Engineer: A phenylalanine on a helix of our target, a DUF3575 domain-containing protein from Bacteroidota, lies against the third helix of an 86-residue minibinder.

The target sequence is: MKKLILSLAFVAFAFTMSAQSNVIKTNPLGLAFGNFNATYERVLGTSSSLLIRGQYMYKLLGVDVSLAGAGLGYRYYFTHAKKPVPGGFYINPQVAFSFGKVNDDTEGNYSASTVGFGAELGYQWVWESGFVLDLGIGPMYTIANGGDSESNIDGIMPSATLAIGYAF

The starting binder is: DEEKARRIMRRIKERYLEAAEKGSFSFEFWFSMRRDLLELIDYAYADADPSEVRRKKLEILYYLSSPDPLAKYVFFRYLRRFLREV

Folding the sequences together gives this model.
Amino acid sequence: MKKLILSLAFVAFAFTMSAQSNVIKTNPLGLAFGNFNATYERVLGTSSSLLIRGQYMYKLLGVDVSLAGAGLGYRYYFTHAKKPVPGGFYINPQVAFSFGKVNDDTEGNYSASTVGFGAELGYQWVWESGFVLDLGIGPMYTIANGGDSESNIDGIMPSATLAIGYAF
Amino acid sequence: DEEKARRIMRRIKERYLEAAEKGSFSFEFWFSMRRDLLELIDYAYADADPSEVRRKKLEILYYLSSPDPLAKYVFFRYLRRFLREV
């Protein structure tokens, strides 16, 4: 019994020893334009992190929508020898999925689904206060299906990250 | 002016139709589309308050660069409809 309690305490202590090993972020432009979104980043070691993104879009260019999305990313910080992760210059391979419905007064209601994969290069600032600014850009290959052949689209598209948040 | 705006819209329509026939889109398409749409906003909102113009430009840039593929896809469906009517 003592060994189990000590093991749990050591694991909990190990998870809490890394200052600013967790980041919660949001894209404020998304919030302004009808996309509620959040990203969680967890440092995985001395050089890398895992990112999980969730989003819900309720308005798109004045049209009511109900679009849910999720994404996974992996970051490698090129600057890890000089700056503690999750700060610095990174590459961020990622995958994203979205699906939902669009309610359009003119085109009627329809469903759509997408998958995308790509990678971004970027820079994340992490202040001592915990404030985070994250900027990135890169390609994303997107496959989208809308239920008819004219709506099926695939191709390389630009993607960008603009996020603010808190590291803890 | 109006004639320049029409030339921009025709150029956008031609690129969109070419890419749609191929079933794929390139970086050249996206960067050209971004440039043309931002210029078109200047003509379409020539009489509007500068802050409204800036907000509309940011909204377009957000959708064109969003990492969410579904937002881009829905934006494309609206663009396709708009261009058919032009």

Analyst: That is target Phe33. The binder's fourth helix crosses the neighboring strands, and its second helix meets target residues Ile156 to Pro158. Every structure we discuss, and every gain, loss or tie, is a computational estimate rather than a measurement.

Engineer: Each mutant alters the binder and is compared with the best design so far. What about arginine in place of Ser66 and threonine in place of Arg77?

Analyst: The prediction is about level, so the starting design stays. In the fourth helix, Thr77 keeps contact with target Tyr110 but gives up a salt bridge to Glu107 and a hydrogen bond to Ser151. Arg66, in a loop, gains a hydrogen bond to target Gln55, which may compensate.

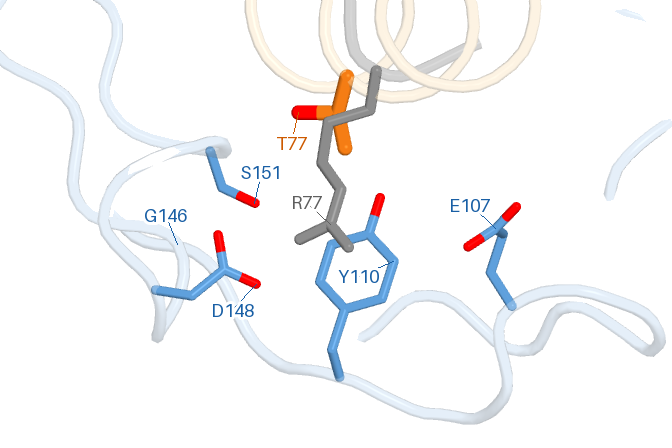
Threonine (orange) in place of Arg77 (gray), with target residues in blue, including Glu107, Tyr110 and Ser151. The close-ups each come from a single predicted structure, whose polar contacts are dashed; the discussion ignores those that don't recur across predictions.

Engineer: And isoleucine in place of Ser65, with arginine in place of Tyr78?

Analyst: This mutant comes out ahead in the prediction and is carried forward. Ile65 keeps the third helix's backbone hydrogen bond to target Ala160 and adds nonpolar contact with Pro158 and Ala160. Arg78 turns a hydrogen bond to target Asp104 into a salt bridge. Either could help.

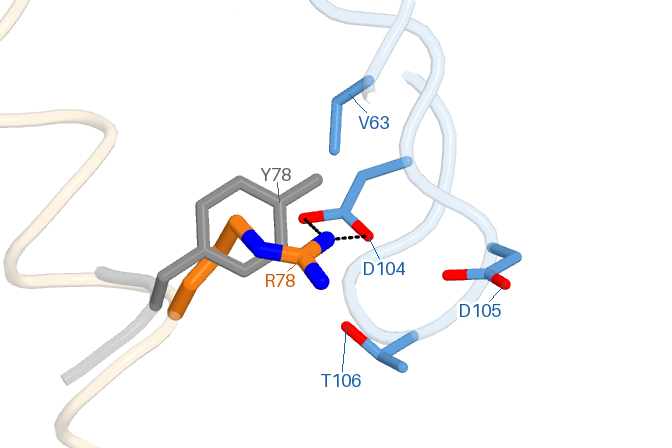
Arginine in place of Tyr78, near target Val63 and Asp104.

Engineer: How about methionine in place of Phe25 and leucine in place of Ile65?

Analyst: Together they are expected to enhance affinity, and both stay. Met25, in a loop, still touches target Ile153 and now reaches Met157, perhaps because it is more flexible than a ring. Leu65 makes the same contacts as isoleucine.

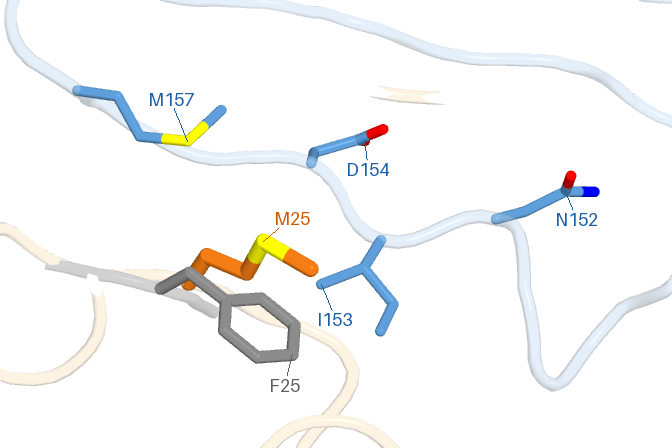
Methionine in place of Phe25, near target Ile153 and Met157.

Engineer: What does phenylalanine in place of both Met25 and Leu65 do?

Analyst: It falls far behind in the prediction and is dropped. Position 25 loses target Met157, and its backbone hydrogen bond shifts from Asp154 to Ile156. Phe65 keeps leucine's partners, though its bulk may fit them less well.

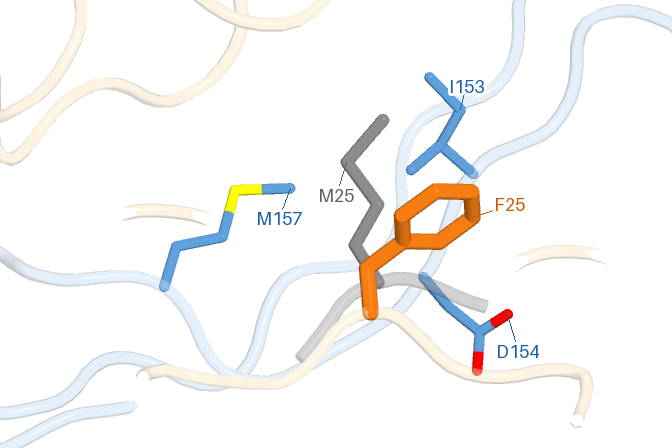
Phenylalanine in place of Met25, near target Ile153, Asp154 and Met157.

Engineer: Arginine in place of Glu59, with phenylalanine in place of Tyr62?

Analyst: That pair is expected to reduce affinity sharply, so neither stays. Both third-helix positions still touch target Phe33, but Arg59 loses target Leu61, and Phe62 lacks the hydroxyl that bonds to target Asn35. Covering Phe33 alone seems insufficient.

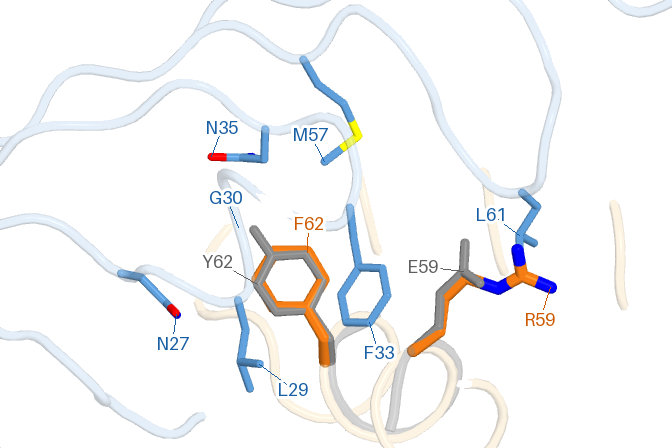
Phenylalanine in place of Tyr62 and arginine in place of Glu59, near target Phe33, Asn35 and Leu61.

Engineer: What about leucine in place of both Ser26 and Phe27?

Analyst: The prediction puts it far behind, and it is discarded. Phe27, in the second helix, nestles against target Pro139, Ile156, Met157 and Pro158, whereas Leu27 finds no lasting contact. Position 26 only grazes the target either way, making position 27 the likelier cause.

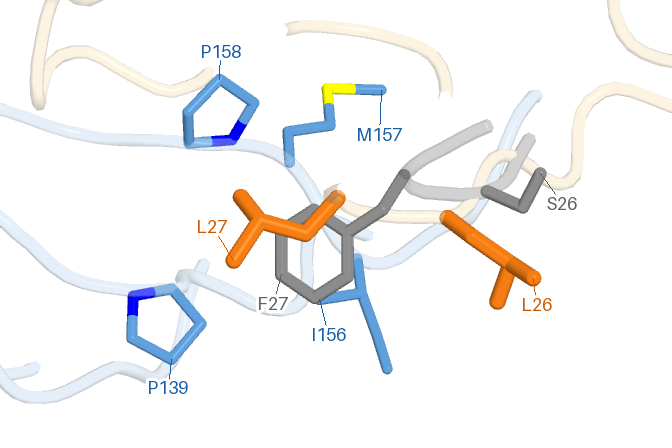
Leucine in place of Phe27 and Ser26, near target Pro139, Ile156, Met157 and Pro158.

Engineer: And serine in place of Gly23, with tyrosine in place of Ser24?

Analyst: A large reduction in affinity is expected, so this loop stays as it is. Tyr24 gains contact with target Gly155 and Ile156, while binder Arg80 loses salt bridges to target Asp148 and Glu150. The loop may need glycine's flexibility, but the contacts give no clear explanation.

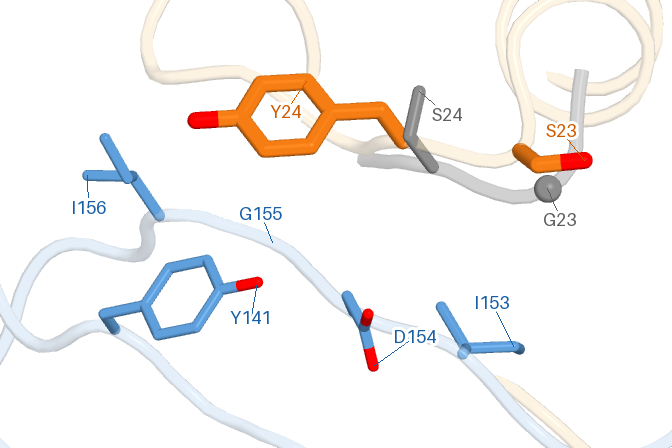
Tyrosine in place of Ser24 and serine in place of Gly23, near target Asp154, Gly155 and Ile156.

Engineer: How does arginine in place of Ser24 fare, with aspartate in place of Ala71?

Analyst: It comes out ahead in the prediction and becomes the best design so far. Asp71, in the fourth helix, stays against target Met57 and adds hydrogen bonds to Asn35 and Gln55, whose amides suit a carboxylate. Arg24 hardly meets the target, so aspartate is the likelier contributor, though it is not tested alone.

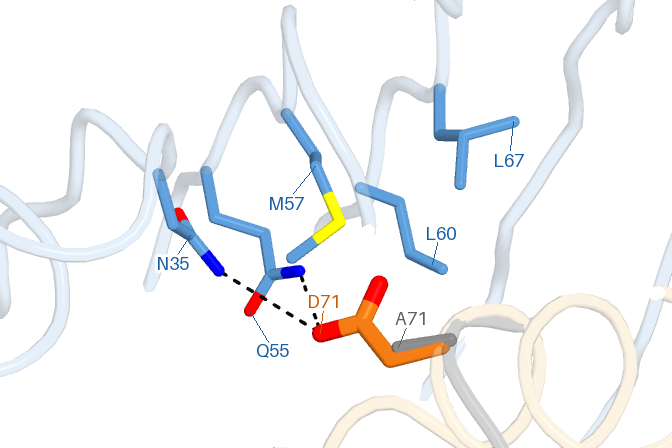
Aspartate in place of Ala71, near target Asn35, Gln55 and Met57.

Engineer: Then leucine in place of Asp71 and lysine in place of Arg78?

Analyst: This mutant lands far behind in the prediction and is set aside. Lys78 forms a salt bridge with target Asp104 but loses arginine's contact with Leu61 and Val63. Leucine's side chain cannot hydrogen-bond to target Asn35 or Gln55, which plausibly adds to the cost.

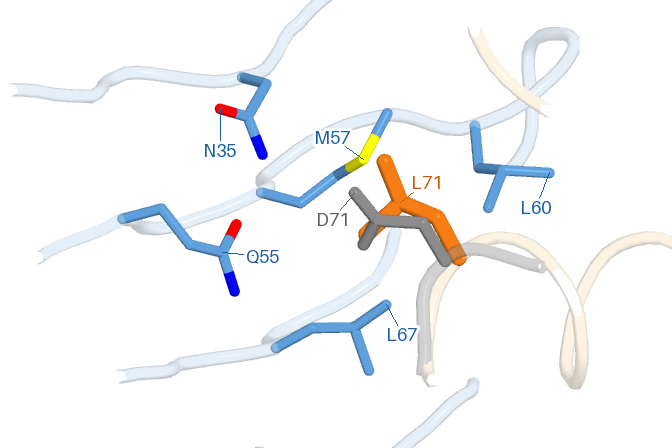
Leucine in place of Asp71, near target Asn35, Gln55 and Met57.

Engineer: What about arginine in place of Phe27 and glycine in place of Arg78?

Analyst: They are expected to reduce affinity and are not kept. Neither new residue holds on to the target. A charge probably suits the nonpolar patch around target Pro139 poorly, and glycine has no side chain to reach target Leu61 and Val63.

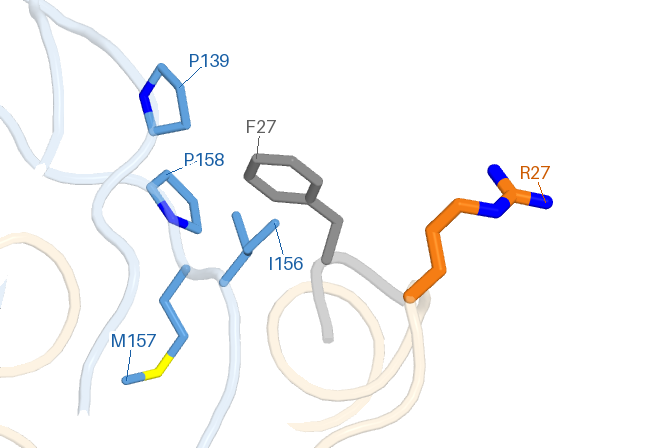
Arginine in place of Phe27, near target Pro139, Ile156 and Pro158.

Engineer: Glycine in place of Leu58, with threonine in place of Pro69?

Analyst: That comes out far behind in the prediction, so both are dropped. Gly58 nearly loses target Phe33, while Thr69 gains a hydrogen bond to target Thr114. Glycine may also loosen the third helix, and removing proline may relax the start of the fourth.

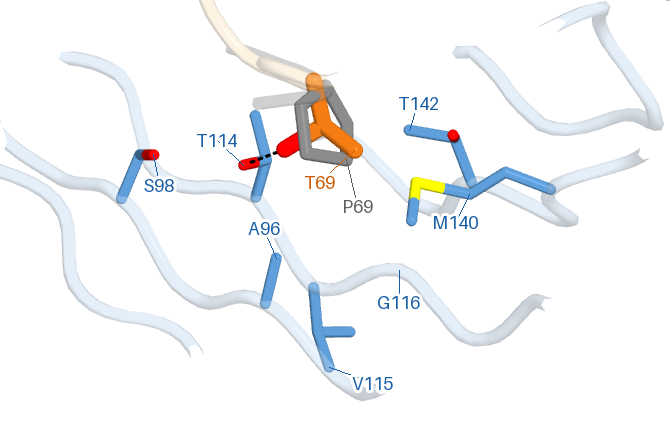
Threonine in place of Pro69, near target Thr114, Met140 and Thr142.

Engineer: And methionine in place of Phe27, with glutamate in place of Leu70?

Analyst: These are expected to enhance affinity, giving a new best design so far. Met27 keeps all of phenylalanine's partners, unlike leucine or arginine. Glu70, in the fourth helix, leaves target Phe99, Ala112 and Thr114 but reaches Met57 and hydrogen-bonds to Gln55. Binder Asp68 also gains a bond to target Asn35, so a richer polar network may contribute.

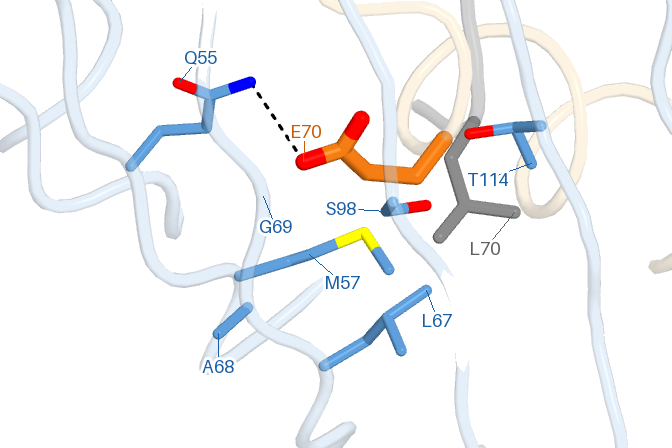
Glutamate in place of Leu70, near target Gln55, Met57 and Ser98.

Engineer: What happens with asparagine in place of Asp68 and leucine in place of Glu70?

Analyst: The mutant trails far behind in the prediction, and both acids stay. Asn68, in the loop before the fourth helix, lacks aspartate's salt bridge to target Arg53 and its bond to Asn35. Leu70 regains its earlier packing but loses target Gln55. This again suggests a patch that favors carboxylates.

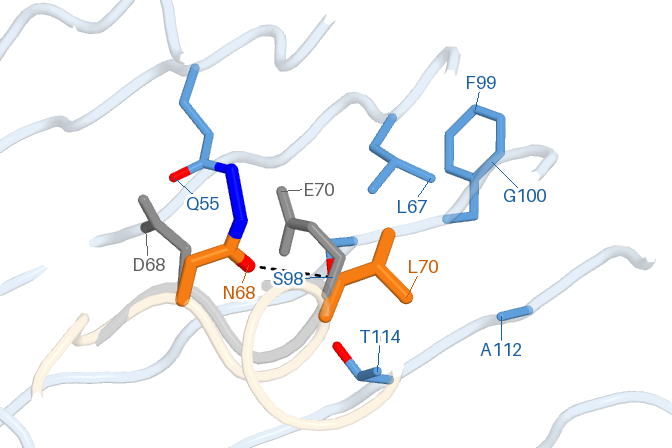
Leucine in place of Glu70 and asparagine in place of Asp68, near target Gln55, Ser98 and Phe99.

Engineer: How about valine in place of Arg77 and lysine in place of Arg80?

Analyst: Reduced affinity is expected, so the arginines remain. The fourth helix loses salt bridges from position 77 to target Glu107, and from position 80 to target Asp148 and Glu150. Lysine keeps the charge but bonds only to the backbone of Glu150.

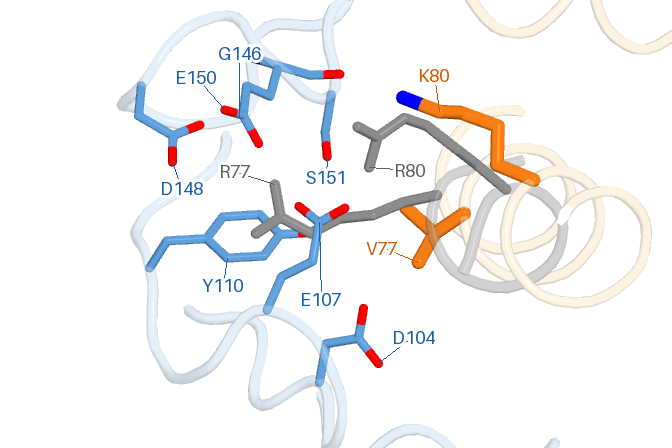
Valine in place of Arg77 and lysine in place of Arg80, near target Glu107, Asp148 and Glu150.

Engineer: Aspartate in place of Ser26, with tyrosine in place of Arg80?

Analyst: Predicted affinity is about unchanged, and the mutant is not adopted. Position 26 remains peripheral, and Tyr80 gives up the salt bridges to target Asp148 and Glu150. Those appear dispensable, at least while binder Arg77 is present.

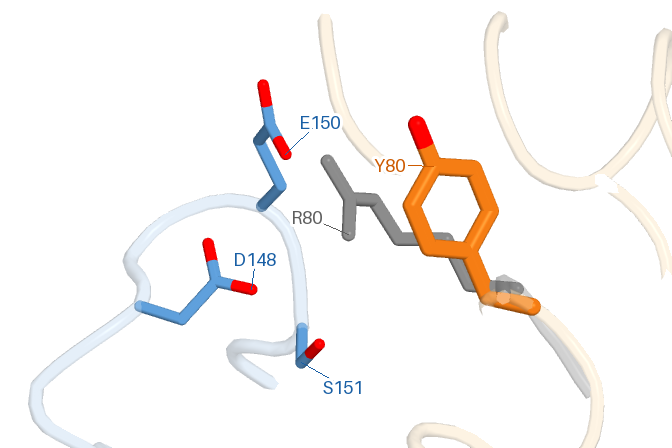
Tyrosine in place of Arg80, near target Asp148 and Glu150.

Engineer: And arginine in place of Leu58, with histidine in place of Phe76?

Analyst: It comes out behind in the prediction and is dropped. Arg58 still touches target Phe33 but loses Leu29, and His76, in the fourth helix, loses target Ile153. Both put polar groups beside hydrophobic partners, a plausible cost.

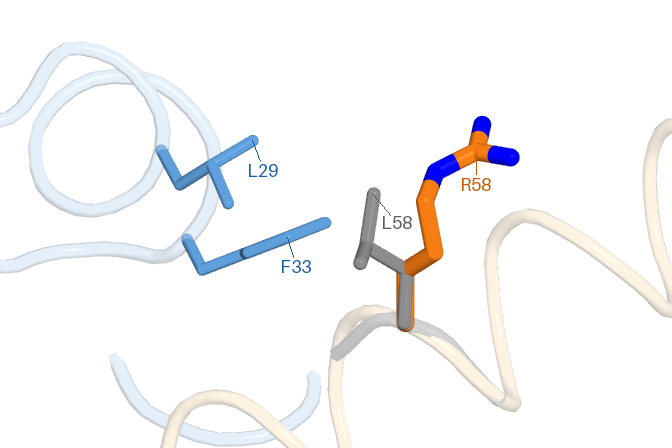
Arginine in place of Leu58, near target Leu29 and Phe33.

Engineer: What about histidine in place of Tyr62 and leucine in place of Lys72?

Analyst: The prediction places it far behind, with no reliable bound arrangement, and it is discarded. The new contacts are therefore unknown. In the best design so far, Tyr62 covers target Leu29, Gly30 and Phe33 and bonds to Asn35, while Lys72 lies along target Met157 and bonds to the backbone of Pro158. Losing either could matter.

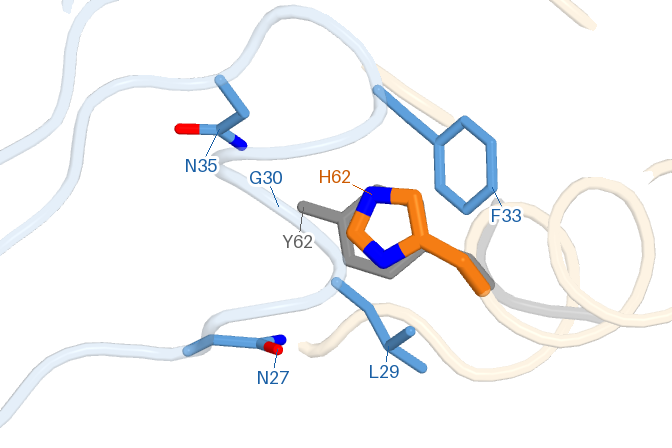
Histidine in place of Tyr62, with target Leu29, Phe33 and Asn35.

Engineer: And isoleucine in place of Arg55, with serine in place of Pro69?

Analyst: The prediction is roughly a tie, so neither is adopted. Ile55, in the third helix, touches target Phe33 as arginine does. Ser69 loses target Ala96 and Gly116 but hydrogen-bonds to Thr114, possibly an even trade.

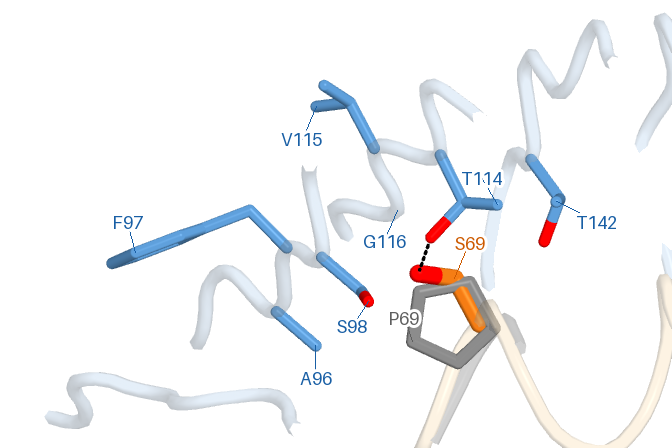
Serine in place of Pro69, near target Ala96, Thr114 and Val115.

Engineer: Which design is best overall?

Analyst: The one carrying Arg24, Met25, Met27, Leu65, Glu70, Asp71 and Arg78. It comes out far ahead of the start in the prediction, with a confidently modelled interface.

Its sequence is: DEEKARRIMRRIKERYLEAAEKGRMSMEFWFSMRRDLLELIDYAYADADPSEVRRKKLEILYYLLSPDPEDKYVFFRRLRRFLREV

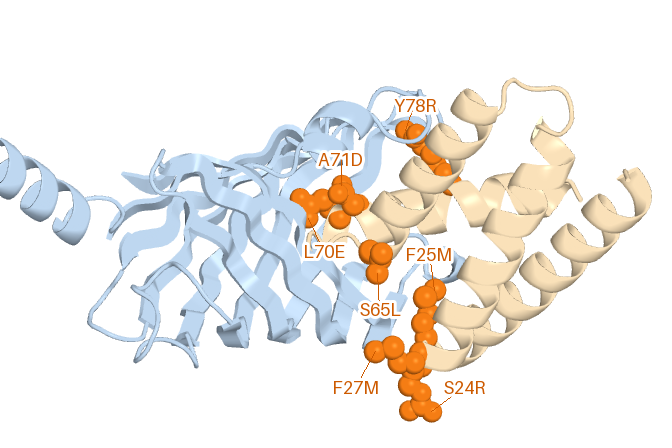
The final complex, with the target pale blue, the binder pale orange and side chains that differ from the start as orange spheres.

Engineer: So what does this target want from a binder?

Analyst: The mutations come in pairs, so individual preferences are inferences. The predictions favor acidic side chains at binder positions 68, 70 and 71, facing target Asn35, Arg53 and Gln55. Along target Ile153 to Ala160, they favor nonpolar side chains backed by main-chain hydrogen bonds: methionine at 25, methionine or phenylalanine at 27, and leucine at 65. Around target Phe33, they favor binder Leu58 and Tyr62, with its hydroxyl. Arginine suits position 78, near target Asp104, while binder Arg77 and Arg80 each appear replaceable in some mutants, though losing both comes out behind.

The predictions argue against leucine or arginine at 27, phenylalanine at 65, glycine or arginine at 58, replacing Tyr62, and neutralizing the acidic cluster. Serine at 23 with tyrosine at 24 is also disfavored despite its added packing, so a new contact alone does not ensure better predicted affinity.